# Substitutions in a minibinder against an Hpt domain-containing protein

The target is an Hpt domain-containing protein from the Bacteroidota/Chlorobiota group.

Target sequence: MTGNHVPGSYKYIDLNRFIHMTGNDDELKSIMLKKYIDTVARWGSDLFVAMERADFEAMRRVLHQMKPHLTMIGSEFLEKMITELHQLCHAGASEMAEIRRITTDFRDLVPDMTRELENEYEKTNG

Starting binder sequence: RKKYIDVKYTKTGGKYTYTITMKDDDDDDDDVETFTLNFPEGDYSDPDIFDFVSEMIDFLRER

Here is the predicted structure of the unmutated complex.
Amino acid sequence: MTGNHVPGSYKYIDLNRFIHMTGNDDELKSIMLKKYIDTVARWGSDLFVAMERADFEAMRRVLHQMKPHLTMIGSEFLEKMITELHQLCHAGASEMAEIRRITTDFRDLVPDMTRELENEYEKTNG
Amino acid sequence: RKKYIDVKYTKTGGKYTYTITMKDDDDDDDDVETFTLNFPEGDYSDPDIFDFVSEMIDFLRER
């Protein structure tokens, strides 16, 4: 089965979208993958720190910065997760329980997403 | 070390293609890098696309 988060494909990145967006340019792909490997962990940390401080404005800034990268390489699962978190941060404190749950879920998936990115980076650079 | 950046786009049938050209200014060789970003068909506002390209430029500068 091909489609969202199917077996035999990545769960957190969408390789087909990434190939399309980059025009399958190996140099661009390598640059972006190397950068994403470091950036995903930073997103997870920044979101969690901001959430612990109840700084929903800071969370929204991080989520806004993530948006173009999720358009580039994010799976539908990841895009839906981040879109929901972004909407909840507009409401702020009244949604804190869900904000904490989703922010924690994102932090916890970072190692797996990083592993997917590393795998593609190795394939792109042989 | 500074890079000069030029951004051009075309829009065909609701699809945007952005071409980002980066050139080092520290010598006169023609060491020009060109990257093409292809947006899927969608309802994009100009401010959203501008924000996207700006973030991608910053991302590429940091490599």

All structures and outcomes here come from comparing computed models, and none is measured.

## T36M

Problem: Following T36M in strand 3, how does the binder compare with the template, the best design so far?

Solution: It is predicted to bind comparably, so the starting design remains the template. Thr36 only grazes the target's Met21, Thr22, Gly23 and Leu28, and methionine is similarly peripheral. New contacts from binder Leu37 and Leu60 bring no clear benefit.

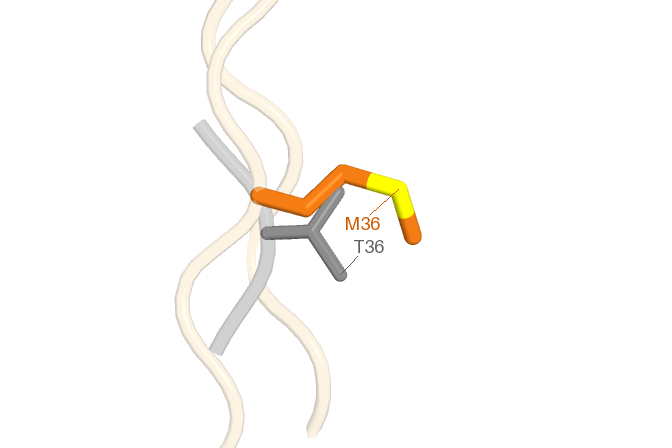
T36M, with no target residue near enough to draw; close-ups show old side chains in gray, new ones in orange and target residues in blue. In every panel, a dashed line is a polar contact in that particular model; the description keeps to bonds found in a majority of the models.

## L60E

Problem: What's the binding verdict on L60E, in helix 1?

Solution: Unfavorable: weaker predicted binding. Leu60, which stays, lightly brushes the target's Leu28 and Ile31, while the glutamate variant cannot be placed reliably. A charge may be unwelcome beside these hydrophobic residues.

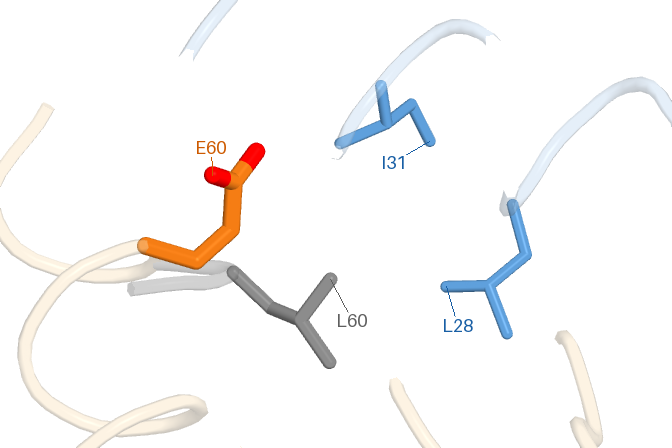
L60E overlaid on the template's pose, with target Leu28 and Ile31.

## R63K

Problem: Where does R63K, at the binder's tail, land relative to the template?

Solution: On par in the prediction, so Arg63 stays. Arginine rests against target Ile31, whereas lysine just reaches target Lys35. Binder Met56 also shifts from target Met32 to Pro68 and His69, with little net effect.

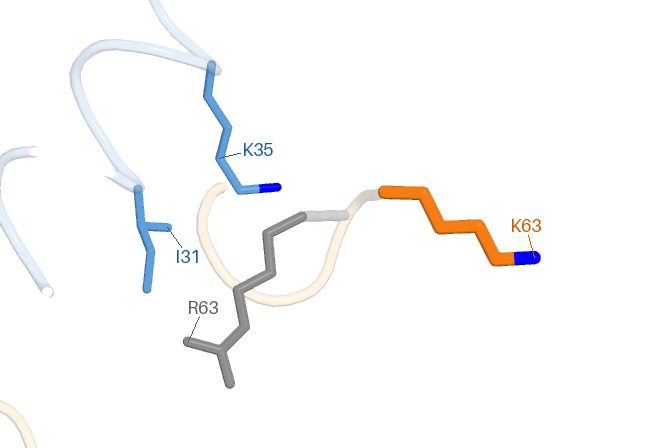
R63K with target Ile31 and Lys35.

## F59W

Problem: Is F59W, in helix 1, better, worse or the same for binding the target?

Solution: Better, as modelled, and it becomes the template. Both rings lie against the target's Met32, Lys35, Tyr36 and His69, and binder Leu37 gains contact with Met32. The larger indole probably fills the same site more completely.

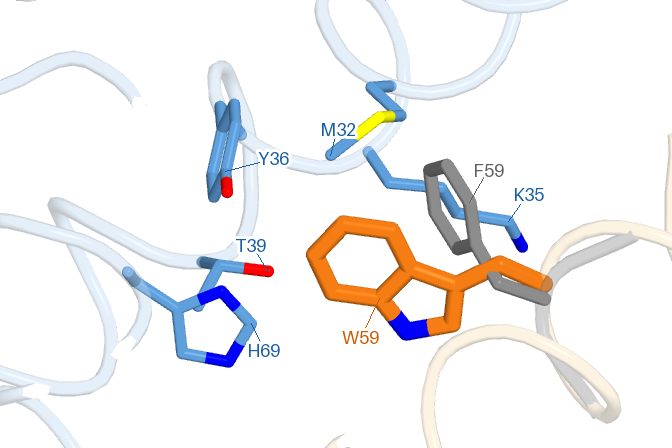
F59W, with the earlier binder overlaid on the variant's pose, beside target Met32, Lys35, Tyr36, Thr39 and His69.

## F35L

Problem: Following F35L in strand 3, how does the binder compare with the template?

Solution: It is predicted to bind worse, so Phe35 is kept. The ring covers the target's Glu27 and Leu28. Leucine may be too small to replace it, although the variant's position is too uncertain to show this.

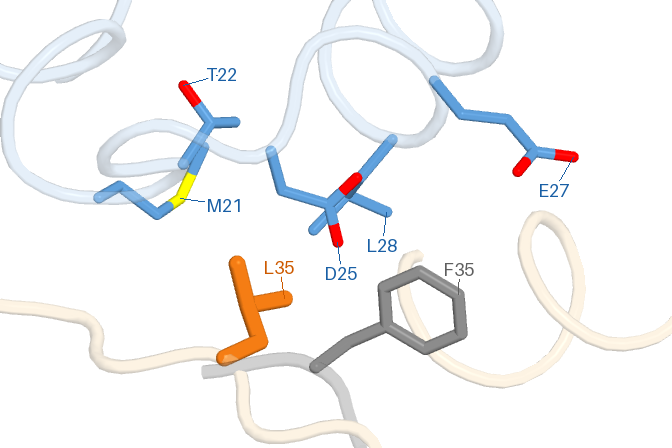
F35L with target Met21, Thr22, Asp25, Glu27 and Leu28.

## N38A+E55N

Problem: What's the verdict on N38A+E55N, in strand 3 and helix 1 respectively?

Solution: Unfavorable: weaker computed binding, and neither substitution is kept. In the template, Asn38 hydrogen-bonds to the backbone of target His20 and pairs backbone to backbone with Met21, while Glu55 hydrogen-bonds to target His69. Alanine cannot form side-chain hydrogen bonds, and asparagine removes the charge at 55. The variant has no reliable placement, and either change could be responsible.

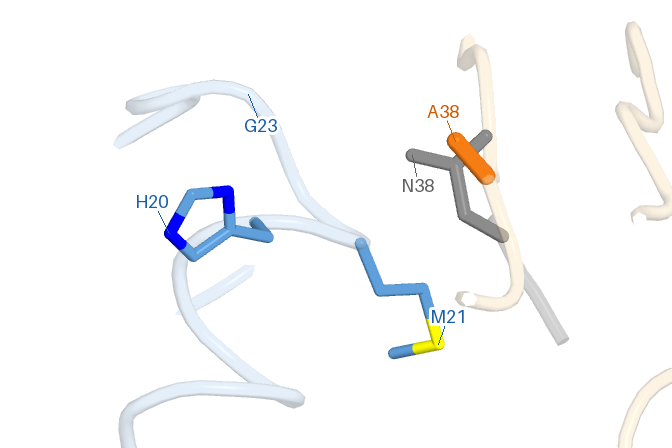
N38A with target His20, Met21 and Gly23.

## W59Q

Problem: Where does W59Q, in helix 1, land relative to the template?

Solution: Below it in predicted binding, so Trp59 stays. Tryptophan spans the target's Met32, Lys35, Tyr36 and His69, but glutamine keeps only Lys35, whose salt bridge moves from binder Glu62 to Glu55. A smaller, polar side chain seems a poor match for this broad, largely nonpolar surface.

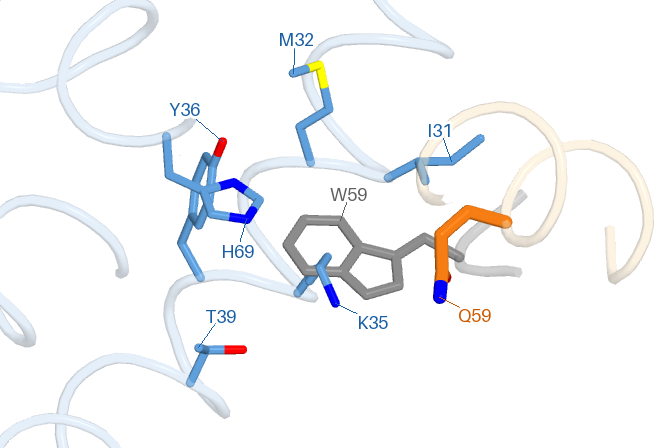
W59Q with target Ile31, Met32, Lys35, Tyr36, Thr39 and His69.

## E33R

Problem: Is E33R, in strand 3, better, worse or the same as the template?

Solution: Worse, by prediction, and Glu33 remains. Glutamate sits near the like charge of target Glu27, and arginine turns that pairing into a salt bridge. However, binder Arg63 loses its own bridge to Glu27. The arginines may compete for one partner, though that exchange does not fully explain the decline.

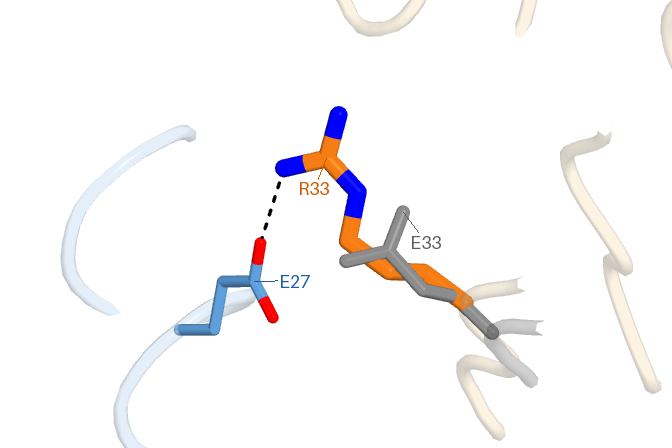
E33R with target Glu27.

## T34V+F52L

Problem: Following T34V+F52L, in strand 3 and helix 1 respectively, how does the binder compare?

Solution: It is predicted to bind better, and both substitutions enter the template. Either residue at 34 only skims target Asp25. Leu52 keeps the phenylalanine's contacts with target Pro68 and His69 but gives up Met72, which binder Pro40 now meets. Binder Met56 gains target Met21, while binder Leu37 loses Leu28 and Met32. The smaller leucine may let the interface settle differently, but neither substitution can be credited alone.

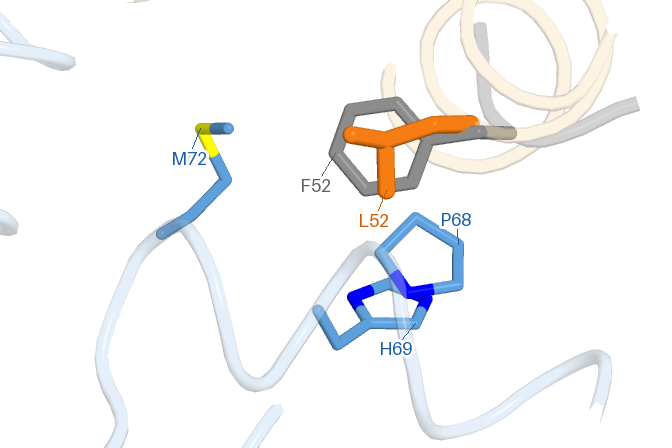
F52L with target Pro68, His69 and Met72.

## L52M+W59I

Problem: What's the binding verdict on L52M+W59I, both in helix 1?

Solution: Strongly unfavorable: much weaker predicted binding, so the template stands. Met52 adds target Met72 to the leucine's contacts. Ile59 retains target Lys35 but loses Met32, Tyr36, Thr39 and His69, and binder Asn38 lets go of target His20. Losing the broad ring is a plausible cause, though the two effects are not separated.

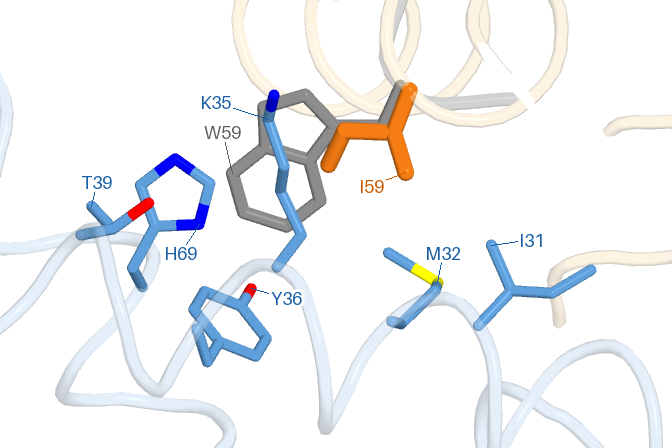
W59I with target Ile31, Met32, Lys35, Tyr36, Thr39 and His69.

## E55D

Problem: Where does E55D, in helix 1, land relative to the template?

Solution: Far above it in predicted binding, and it becomes the new template. Glu55 hydrogen-bonds to the target's Gln65 and His69. Aspartate, one carbon shorter, drops Gln65 but both bonds to His69 and nestles against it. Binder Leu37 also gains target Met21 and Leu28, although binder Asn38 loses target His20. Holding the same charge on a shorter side chain may allow a snugger fit.

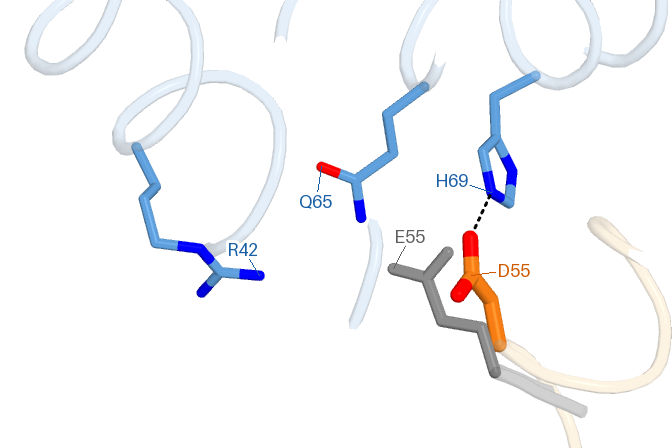
E55D with target Arg42, Gln65 and His69.

## D48Y+L60K

Problem: Is D48Y+L60K, both in helix 1, better, worse or the same?

Solution: Far worse in the model, and both are discarded. Either residue at 48 contacts target Pro68. Leu60 sits against target Ile31 and Met32, which lysine only brushes, and binder Phe35 and Leu37 lose contacts nearby. As with L60E, a charge seems ill-suited to this hydrophobic patch, though Tyr48 may share the blame.

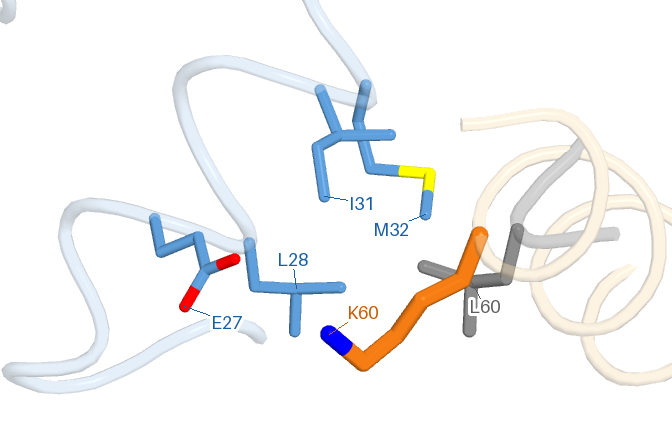
L60K with target Glu27, Leu28, Ile31 and Met32.

## W59M

Problem: Following W59M in helix 1, how does the binder compare with the template?

Solution: It is expected to bind worse, so Trp59 is retained. Methionine keeps the target's Met32, Lys35 and Tyr36 but misses Thr39 and His69. Hydrophobicity alone appears insufficient here, and the breadth of an aromatic ring probably matters.

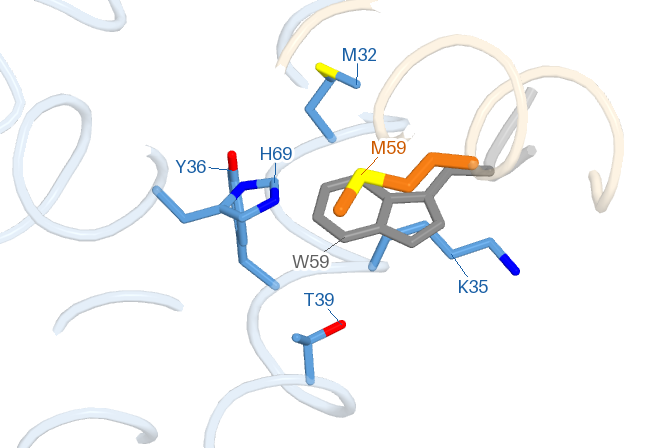
W59M with target Met32, Lys35, Tyr36, Thr39 and His69.

## N38R

Problem: What's the binding verdict on N38R, in strand 3?

Solution: Indifferent: no real predicted change, and Asn38 stays. Arginine preserves the contact and hydrogen bonds with target Met21, including the backbone pairing, which needs no particular side chain. Binder Arg63 gains a salt bridge to target Glu27 without evident benefit.

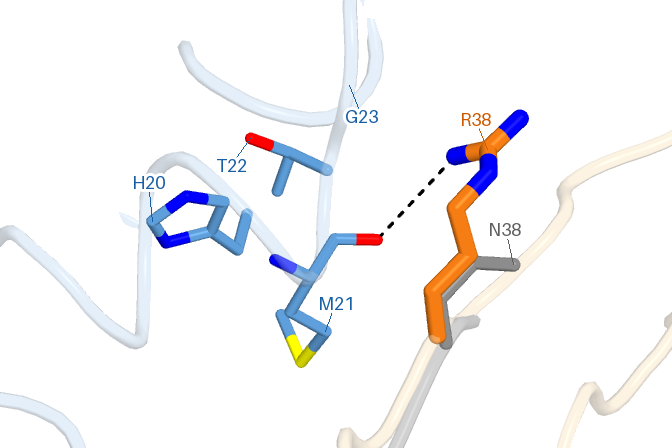
N38R with target His20, Met21, Thr22 and Gly23.

## D51Q

Problem: Where does D51Q, in helix 1, land relative to the template?

Solution: On par, as computed, so Asp51 remains. Aspartate scarcely reaches target His64, whereas the longer glutamine hydrogen-bonds to the backbone of target Gln65 and leans on Pro68. The contacts do not explain why this brings no gain.

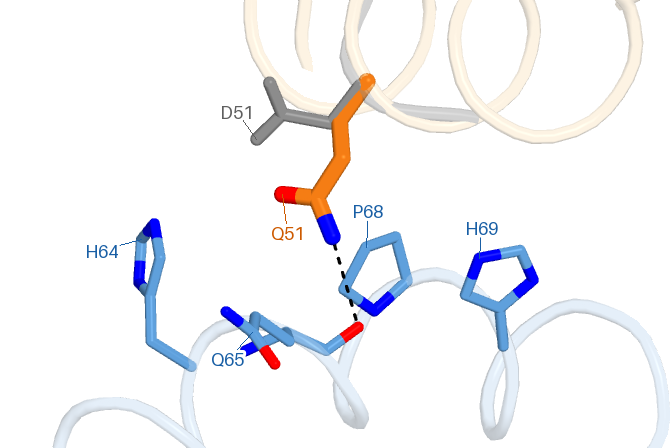
D51Q with target His64, Gln65, Pro68 and His69.

## V32A

Problem: Is V32A, in a binder loop, better, worse or the same?

Solution: About the same in predicted binding, and Val32 stays. Neither side chain makes lasting contact with the target, which probably explains why trimming it matters little.

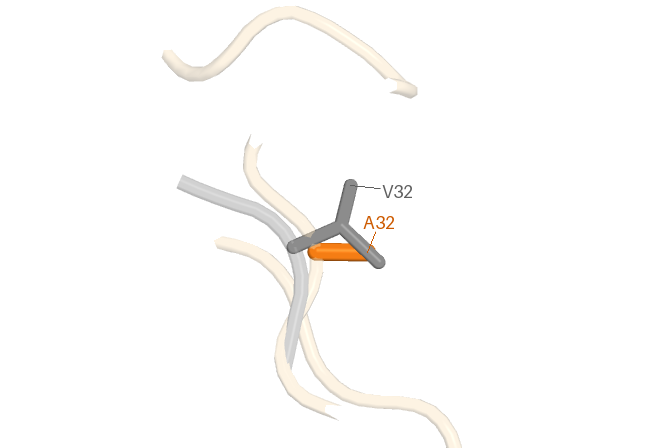
V32A, with no target residue near enough to draw.

## M56L

Problem: Following M56L in helix 1, how does the binder compare with the template?

Solution: It is predicted to bind worse, so Met56 is kept. Methionine bridges the target's Met21 and Met32, while leucine trades Met21 for Leu28. Binder Leu37, Phe39 and Pro40 also lose contacts, despite new ones from Leu37 and Tyr44. A flexible, unbranched chain may fit better between the target's methionines.

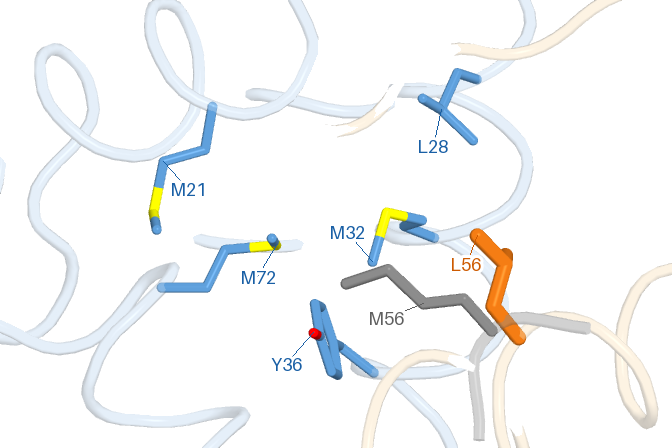
M56L with target Met21, Leu28, Met32, Tyr36 and Met72.

## The final design: T34V+F52L+E55D+F59W

The best design carries T34V+F52L+E55D+F59W. It is predicted to bind far better than the starting design, and its interface is modelled with confidence.

Final sequence: RKKYIDVKYTKTGGKYTYTITMKDDDDDDDDVEVFTLNFPEGDYSDPDIFDLVSDMIDWLRER

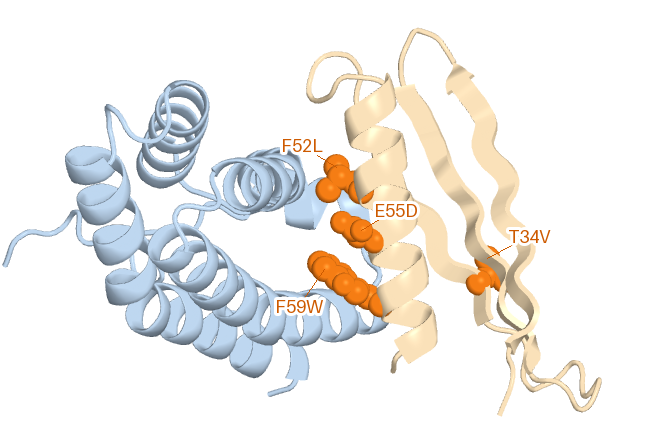
The final complex, with the target pale blue, the binder pale orange and side chains that differ from the start as orange spheres.

## What this target wants from a binder

On the binder's helix, the predictions favor a broad aromatic residue at 59, with tryptophan the best tried against the target's Met32, Lys35, Tyr36, Thr39 and His69. They also favor a short acidic side chain at 55 beside target His69, a flexible methionine at 56 between target Met21 and Met32, and a hydrophobic leucine at 60 against target Ile31 and Met32. Binder Leu52 and Val34 are supported only as a pair.

On strand 3, the models favor phenylalanine at 35 over the target's Glu27, Leu28 and Ile31. Position 38 pairs with the backbone of target Met21 and accepts either asparagine or arginine.

The predictions argue against nonaromatic residues at 59, charges at 60, leucine at 35 or 56, and arginine at 33. An added salt bridge or hydrogen bond does not by itself improve predicted binding, so each substitution is best judged by its effect on the whole interface.